The target is a BON domain-containing protein from Neisseriales. Its binding site is the face of a helix, nonpolar in the middle and acidic at both ends, together with a neighbouring strand and loops.

Target sequence: MNRVVNRATLLISLVAPLWLAACSSASAPQAAAAPKTAVAVDPDVALAATVKAALDADPALAPLNLKVSSKKGDIKIEGTMSDDQQMLKAGLIAQDVPGVKNVTNDMQFK

The starting design is a helical minibinder of 78 residues: SMVARIRELAERYFELARNAKSLEEALEILESFEYILETTLEEAREAGKGMERLIYTVEFILQVNRFIIERVRRELNQ

The predicted pose of the binder on its target:
Amino acid sequence: MNRVVNRATLLISLVAPLWLAACSSASAPQAAAAPKTAVAVDPDVALAATVKAALDADPALAPLNLKVSSKKGDIKIEGTMSDDQQMLKAGLIAQDVPGVKNVTNDMQFK
Amino acid sequence: SMVARIRELAERYFELARNAKSLEEALEILESFEYILETTLEEAREAGKGMERLIYTVEFILQVNRFIIERVRRELNQ
């Protein structure tokens, strides 16, 4: 393992001058690039996203582009359906997602 | 499993109601299934332990069935 280091040292010396010209005006605003991902913020957003993904994985439901929201494990499914089988299937898929406490189906017929 | 069986039964009843020759026939089919669901739910609640998932599933299917019944009844009264 120590012998692999010898071949890497030749590449480092060629890059140093070009790097300094690009960064002089930046003032290191590295902390400003905080992504607005809500991963750590809201379990309801995560649960709703999980239910949404499960509905979109079903070929019969994916075209409906259903909207999912969650309030403390109470799932609401909204959208337009063409038959009662879609309403049934969506609710049963949502019920199978861990963390779902209740499902309100607010889908409408087109 | 009992959950799988009630899910399959729901698919069959709703398909029968969807393909009914009249709204009156659809209503008869849906009301017959409502009775089956209500009976299943009562029996599952009396049995208690181990029936929680069945109760949860039947409660949702019953909600869907009653929603469809109400739609059919409104259409019949037009």

Binder helices 1 and 3 lie against the target helix, which spans D84 to D96, and helix 3 also reaches target V103 and N105 in the strand and M81 and F109 in the loops. All structures and effects here are computed, from a model's assessment of the predicted interface, and none is measured. Each candidate is made from the running best, initially the starting design, and compared with it.

R7N in helix 1 with F67I in helix 3 is predicted to destabilize the complex severely. Binder R7 rests on target L92 and forms a salt bridge with D96, while F67 sits against target M81, M87 and F109. Asparagine lacks arginine's reach and charge, and isoleucine is smaller than phenylalanine, but the candidate cannot be placed reliably, so its contacts are unknown.

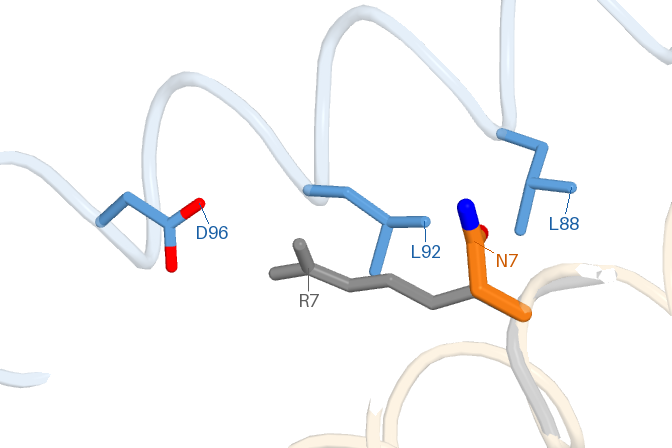
R7N is overlaid on the earlier pose, with the old side chain gray, the new one orange and target L88, L92 and D96 blue. Here and below, any dashes link polar atoms that lie close in one sampled model; the text follows the consensus of the predictions, so the two can differ.

With E15P in helix 1 and F67D, predicted affinity falls steeply, and no dependable binding mode emerges. Binder E15 only grazes target Q85, but proline can disrupt a helix, and aspartate at 67 would bring a charge into a nonpolar patch. Either could be responsible.

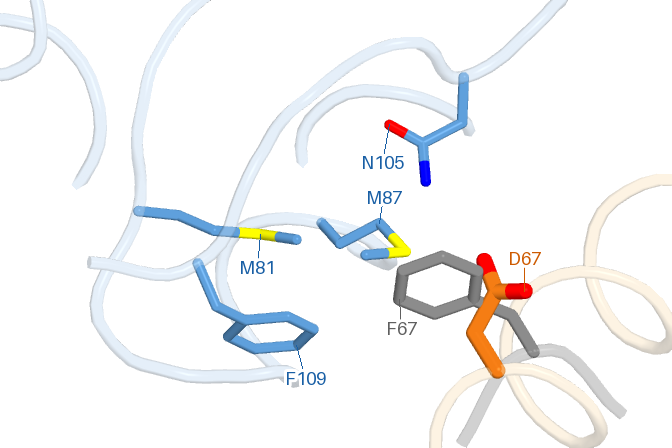
F67D is shown with target M81, M87, N105 and F109.

The helix 1 substitutions E11K and R18E leave predicted affinity about the same, and neither is kept. Position 11 loses its backbone hydrogen bond to target Q85, and E18 brings a negative charge near target D83 and D84. Binder F60 loses contact with target N105, but Q63 gains a hydrogen bond to that residue's backbone, which may offset these costs.

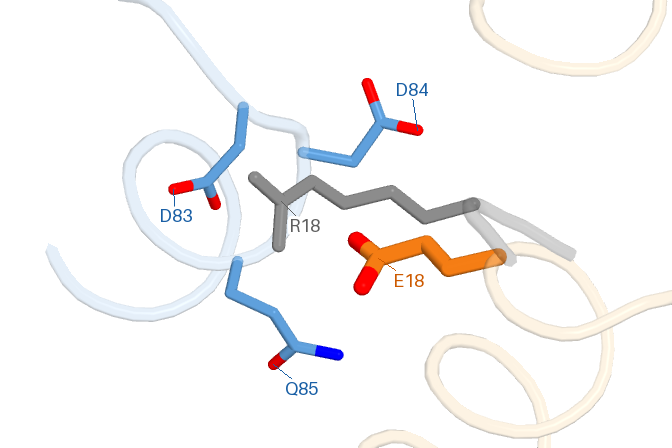
R18E is shown beside target D83, D84 and Q85.

Y56I and F60Q, both in helix 3, are predicted to destabilize the complex greatly. Binder F60 lies at the centre of the site, against target L88, G91, Q95, V103 and N105, and the Y56 backbone hydrogen-bonds to Q95. The candidate's placement is too uncertain to interpret, though trading the central ring for a flexible polar side chain is a plausible cause.

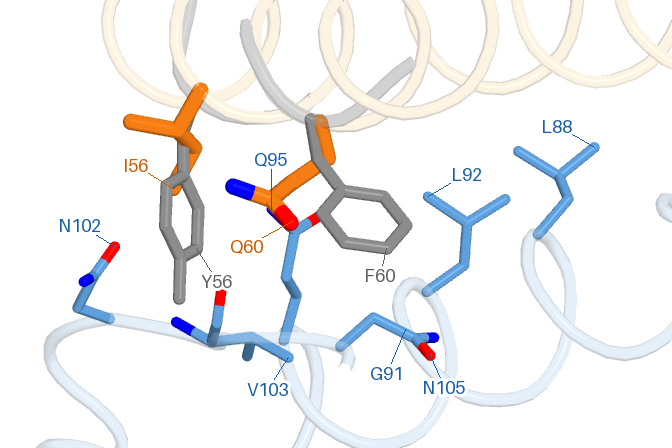
F60Q and Y56I are overlaid on the earlier pose near target L88, G91, Q95, V103 and N105.

Predicted affinity rises sharply with E11A and F60Y, and this candidate becomes the running best. Binder A11 retains the backbone hydrogen bond to target Q85. Y60 preserves the ring's packing and adds hydrogen bonds to target N105 and the backbone of M87 and G91. Glycine probably leaves room for a ring close to the target helix, where a hydroxyl can find partners. Binder Y56 and Q63 also gain bonds to the target backbone, at V100 and N105 respectively. The tyrosine looks the likelier contributor, although the pair is not separated.

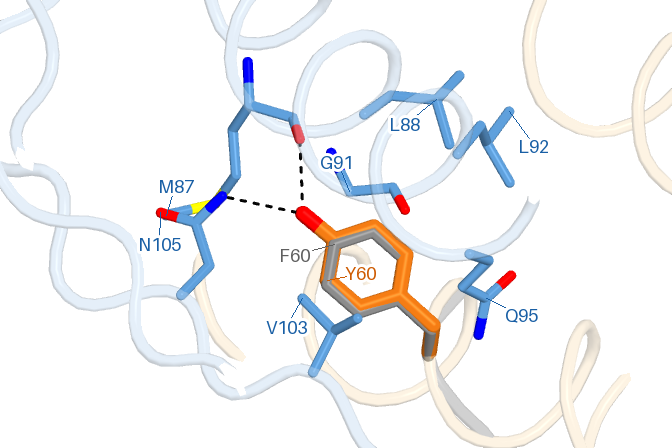
F60Y is shown in the new pose among target M87, L88, G91, V103 and N105.

Together, R18Q and Y56R are predicted to stabilize the complex, and both are carried forward. Position 18 exchanges a salt bridge with target D83 for a hydrogen bond. R56 keeps its backbone bond to target Q95 but gives up the tyrosine's packing against Q95 and K101 and its bond to the V100 backbone. These changes, mostly losses, do not explain the gain.

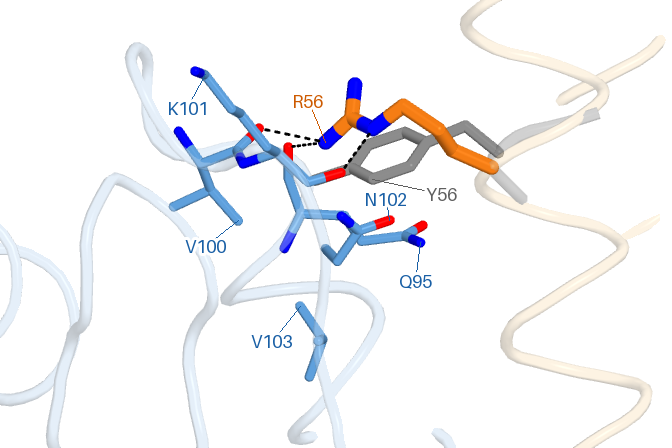
Y56R is shown with target Q95, V100 and K101.

When A10V and F14L are made in helix 1, predicted affinity falls. Both positions touch target L88 before and after, and L14 also reaches Q85. With no contact lost, the cause is unclear, though the new shapes may fit less well around L88.

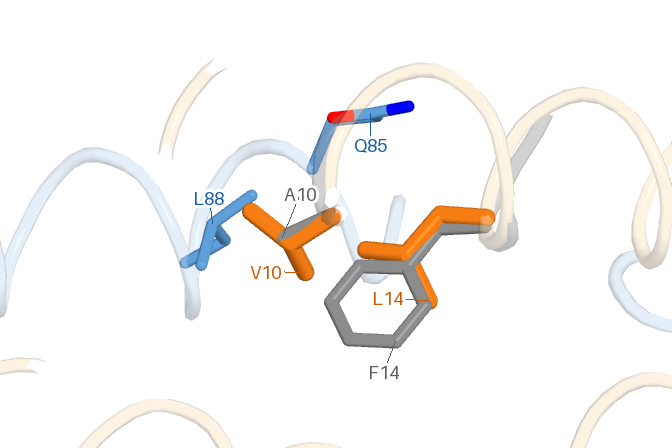
F14L and A10V are shown in the new pose with target Q85 and L88.

F67I with its neighbour I68V makes little difference to predicted stability, so the running best stands. Binder I67 keeps contact with target M87 but loses M81, and V68 rests on target D84 as isoleucine does. This tolerance points toward R7N as the problem in the first candidate, although the surrounding design has since changed.

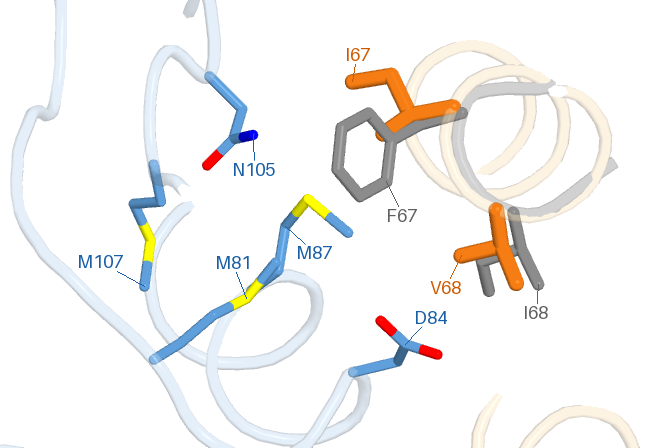
F67I and I68V are shown with target M81, D84 and M87.

For Q18N with R56T, predicted affinity falls. Binder N18, a methylene shorter than glutamine, no longer holds target D83, while T56 keeps the backbone bond to target Q95. Lost reach at 18 is one explanation, and threonine's weaker preference for helices is another.

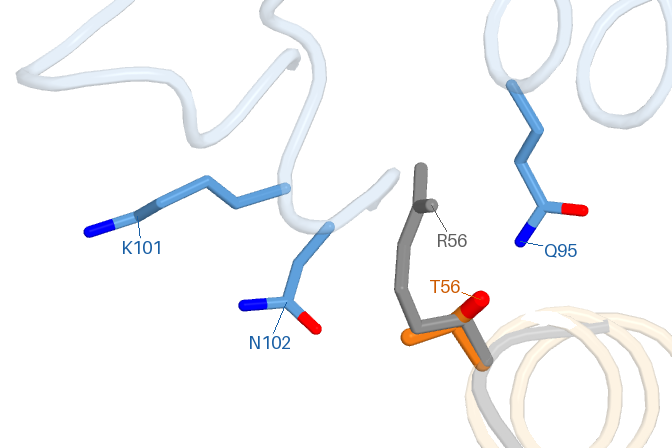
R56T is shown in the new pose beside target Q95, K101 and N102.

Combining F14N with V64L in helix 3 is predicted to destabilize the complex markedly. Binder N14 merely brushes target L88, where phenylalanine lies snugly, and L64 spreads from target M87 onto L88. The binder shifts, and its Q63 loses hydrogen bonds to the target backbone at V103 and N105. Less nonpolar cover at 14 or extra bulk at 64 could unseat it.

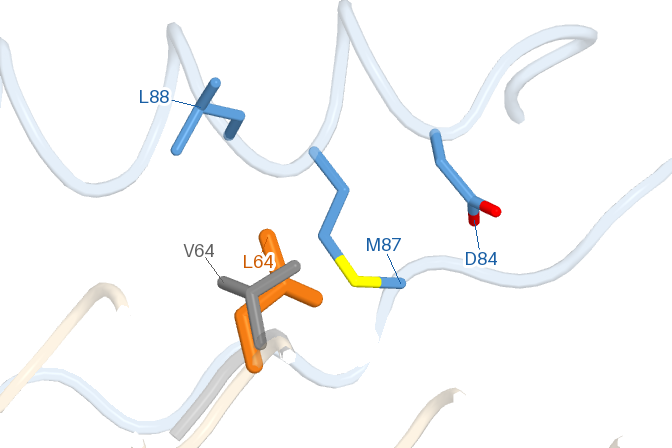
V64L is shown in the new pose with target D84, M87 and L88.

R7H, paired with R71F late in helix 3, brings a large fall in predicted affinity. The new rings still touch target L92 and F109 respectively, but the salt bridges to D96 and D84 disappear. New contacts from binder Q18 to target D84 and from F67 to target F109 do not compensate. Charge pairing at one or both ends of the target helix therefore seems important.

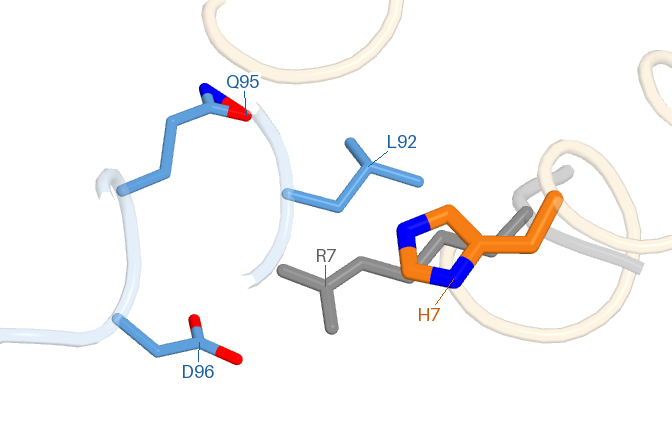
R7H is shown with target L92, Q95 and D96.

The adjacent substitutions F14K and E15F are predicted to destabilize the complex strongly. Binder K14 still lies against target L88, but brings a charge to a nonpolar surface, probably at a cost. F15 finds no lasting partner. The binder also loses the A11 backbone bond to target Q85 and the R71 salt bridge to target D84.

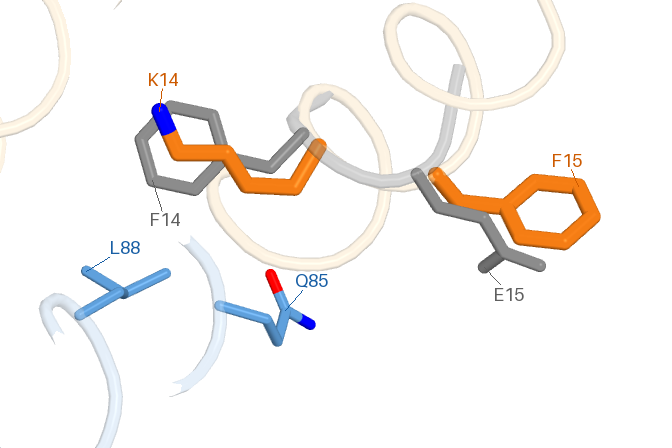
F14K and E15F are shown in the new pose near target Q85 and L88.

With F14I and F67Y, predicted affinity rises, giving a new running best. Binder I14 touches target D84 and Q85 as well as L88. Y67 keeps target M81 and M87, adds packing against F109 and hydrogen-bonds to its backbone. Nearby, binder V64 reaches target L88, and Y60 regains a bond to the G91 backbone that had lapsed. Tyrosine may suit a nonpolar patch bordered by accessible loop backbone, but either substitution could supply the gain.

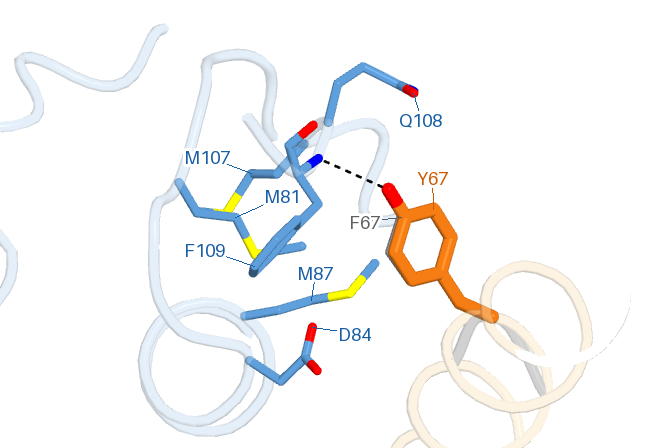
F67Y is shown in the new pose with target M81, M87 and F109.

E28R in helix 2 and L54Y in helix 3 leave predicted stability essentially unchanged and are not adopted. Neither position makes a persistent target contact before or after, which probably accounts for the tolerance.

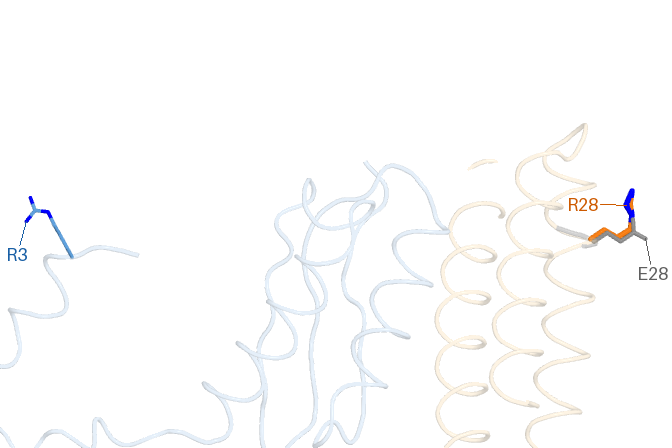
E28R is shown with target R3.

Predicted affinity holds level with R5E in helix 1 and E43A in helix 2, and the running best is retained. Neither the old nor the new side chains engage the target steadily. The pose moves and binder R56 loses a hydrogen bond to the backbone of target Q95, with no evident penalty.

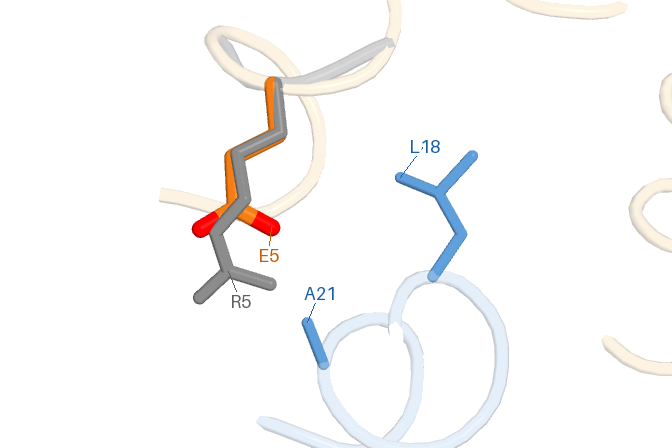
R5E is shown in the new pose with target L18 and A21.

I14N with V64F is predicted to destabilize the complex heavily. Binder N14 hydrogen-bonds to target D84 and Q85 but leaves L88, while F64 adds D84 to its contacts with M87 and L88. The binder shifts: A10 parts from target L88, and Y60 and Q63 lose bonds to the target backbone at G91 and V103. This echoes the earlier pairing of a polar 14 with a larger 64, and again the effects cannot be separated.

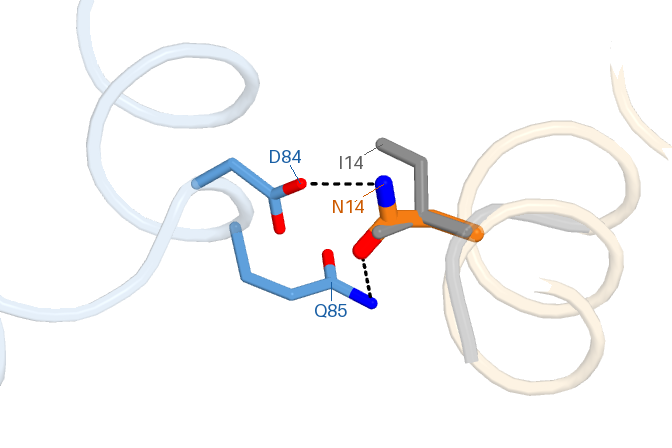
I14N is shown in the new pose beside target D84 and Q85.

The best design overall carries E11A, F14I, R18Q, Y56R, F60Y and F67Y. Its interface is confidently modelled, and its predicted affinity is far above that of the start.

Final sequence: SMVARIRELAARYIELAQNAKSLEEALEILESFEYILETTLEEAREAGKGMERLIRTVEYILQVNRYIIERVRRELNQ

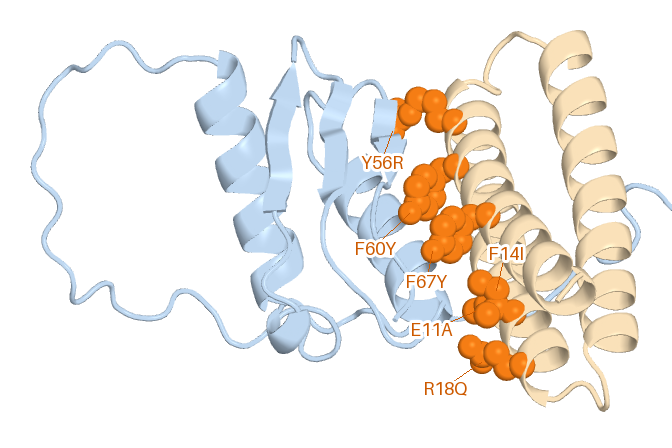
The whole final complex is shown with the target pale blue, the binder pale orange and side chains that differ from the start as orange spheres.

The predictions favor a binder that covers target M87, L88 and L92 with nonpolar surface and adds hydrogen bonds without sacrificing that packing. Tyrosine at binder position 60 does both at the centre. Tyrosine at 67 does likewise at target F109, although isoleucine there is tolerated in place of phenylalanine. Binder A10, I14 and V64 enclose target L88, and shape appears to matter as well as hydrophobicity.

Around this core, the favored side chains are long and polar. Binder R7 and R53 pair with target D96, R71 pairs with D84, Q18 reaches D83, and Q63 bonds to the target strand. Binder positions 11 and 56 bond through their own backbones, and 5, 28, 43 and 54 accept the changes tried.

Because the substitutions come in pairs, the cautions are inferences. The predictions argue against removing the arginines at 7 and 71, losing the ring at 60, making 14 polar or charged, enlarging 64, putting an acid at 67, or placing proline within helix 1.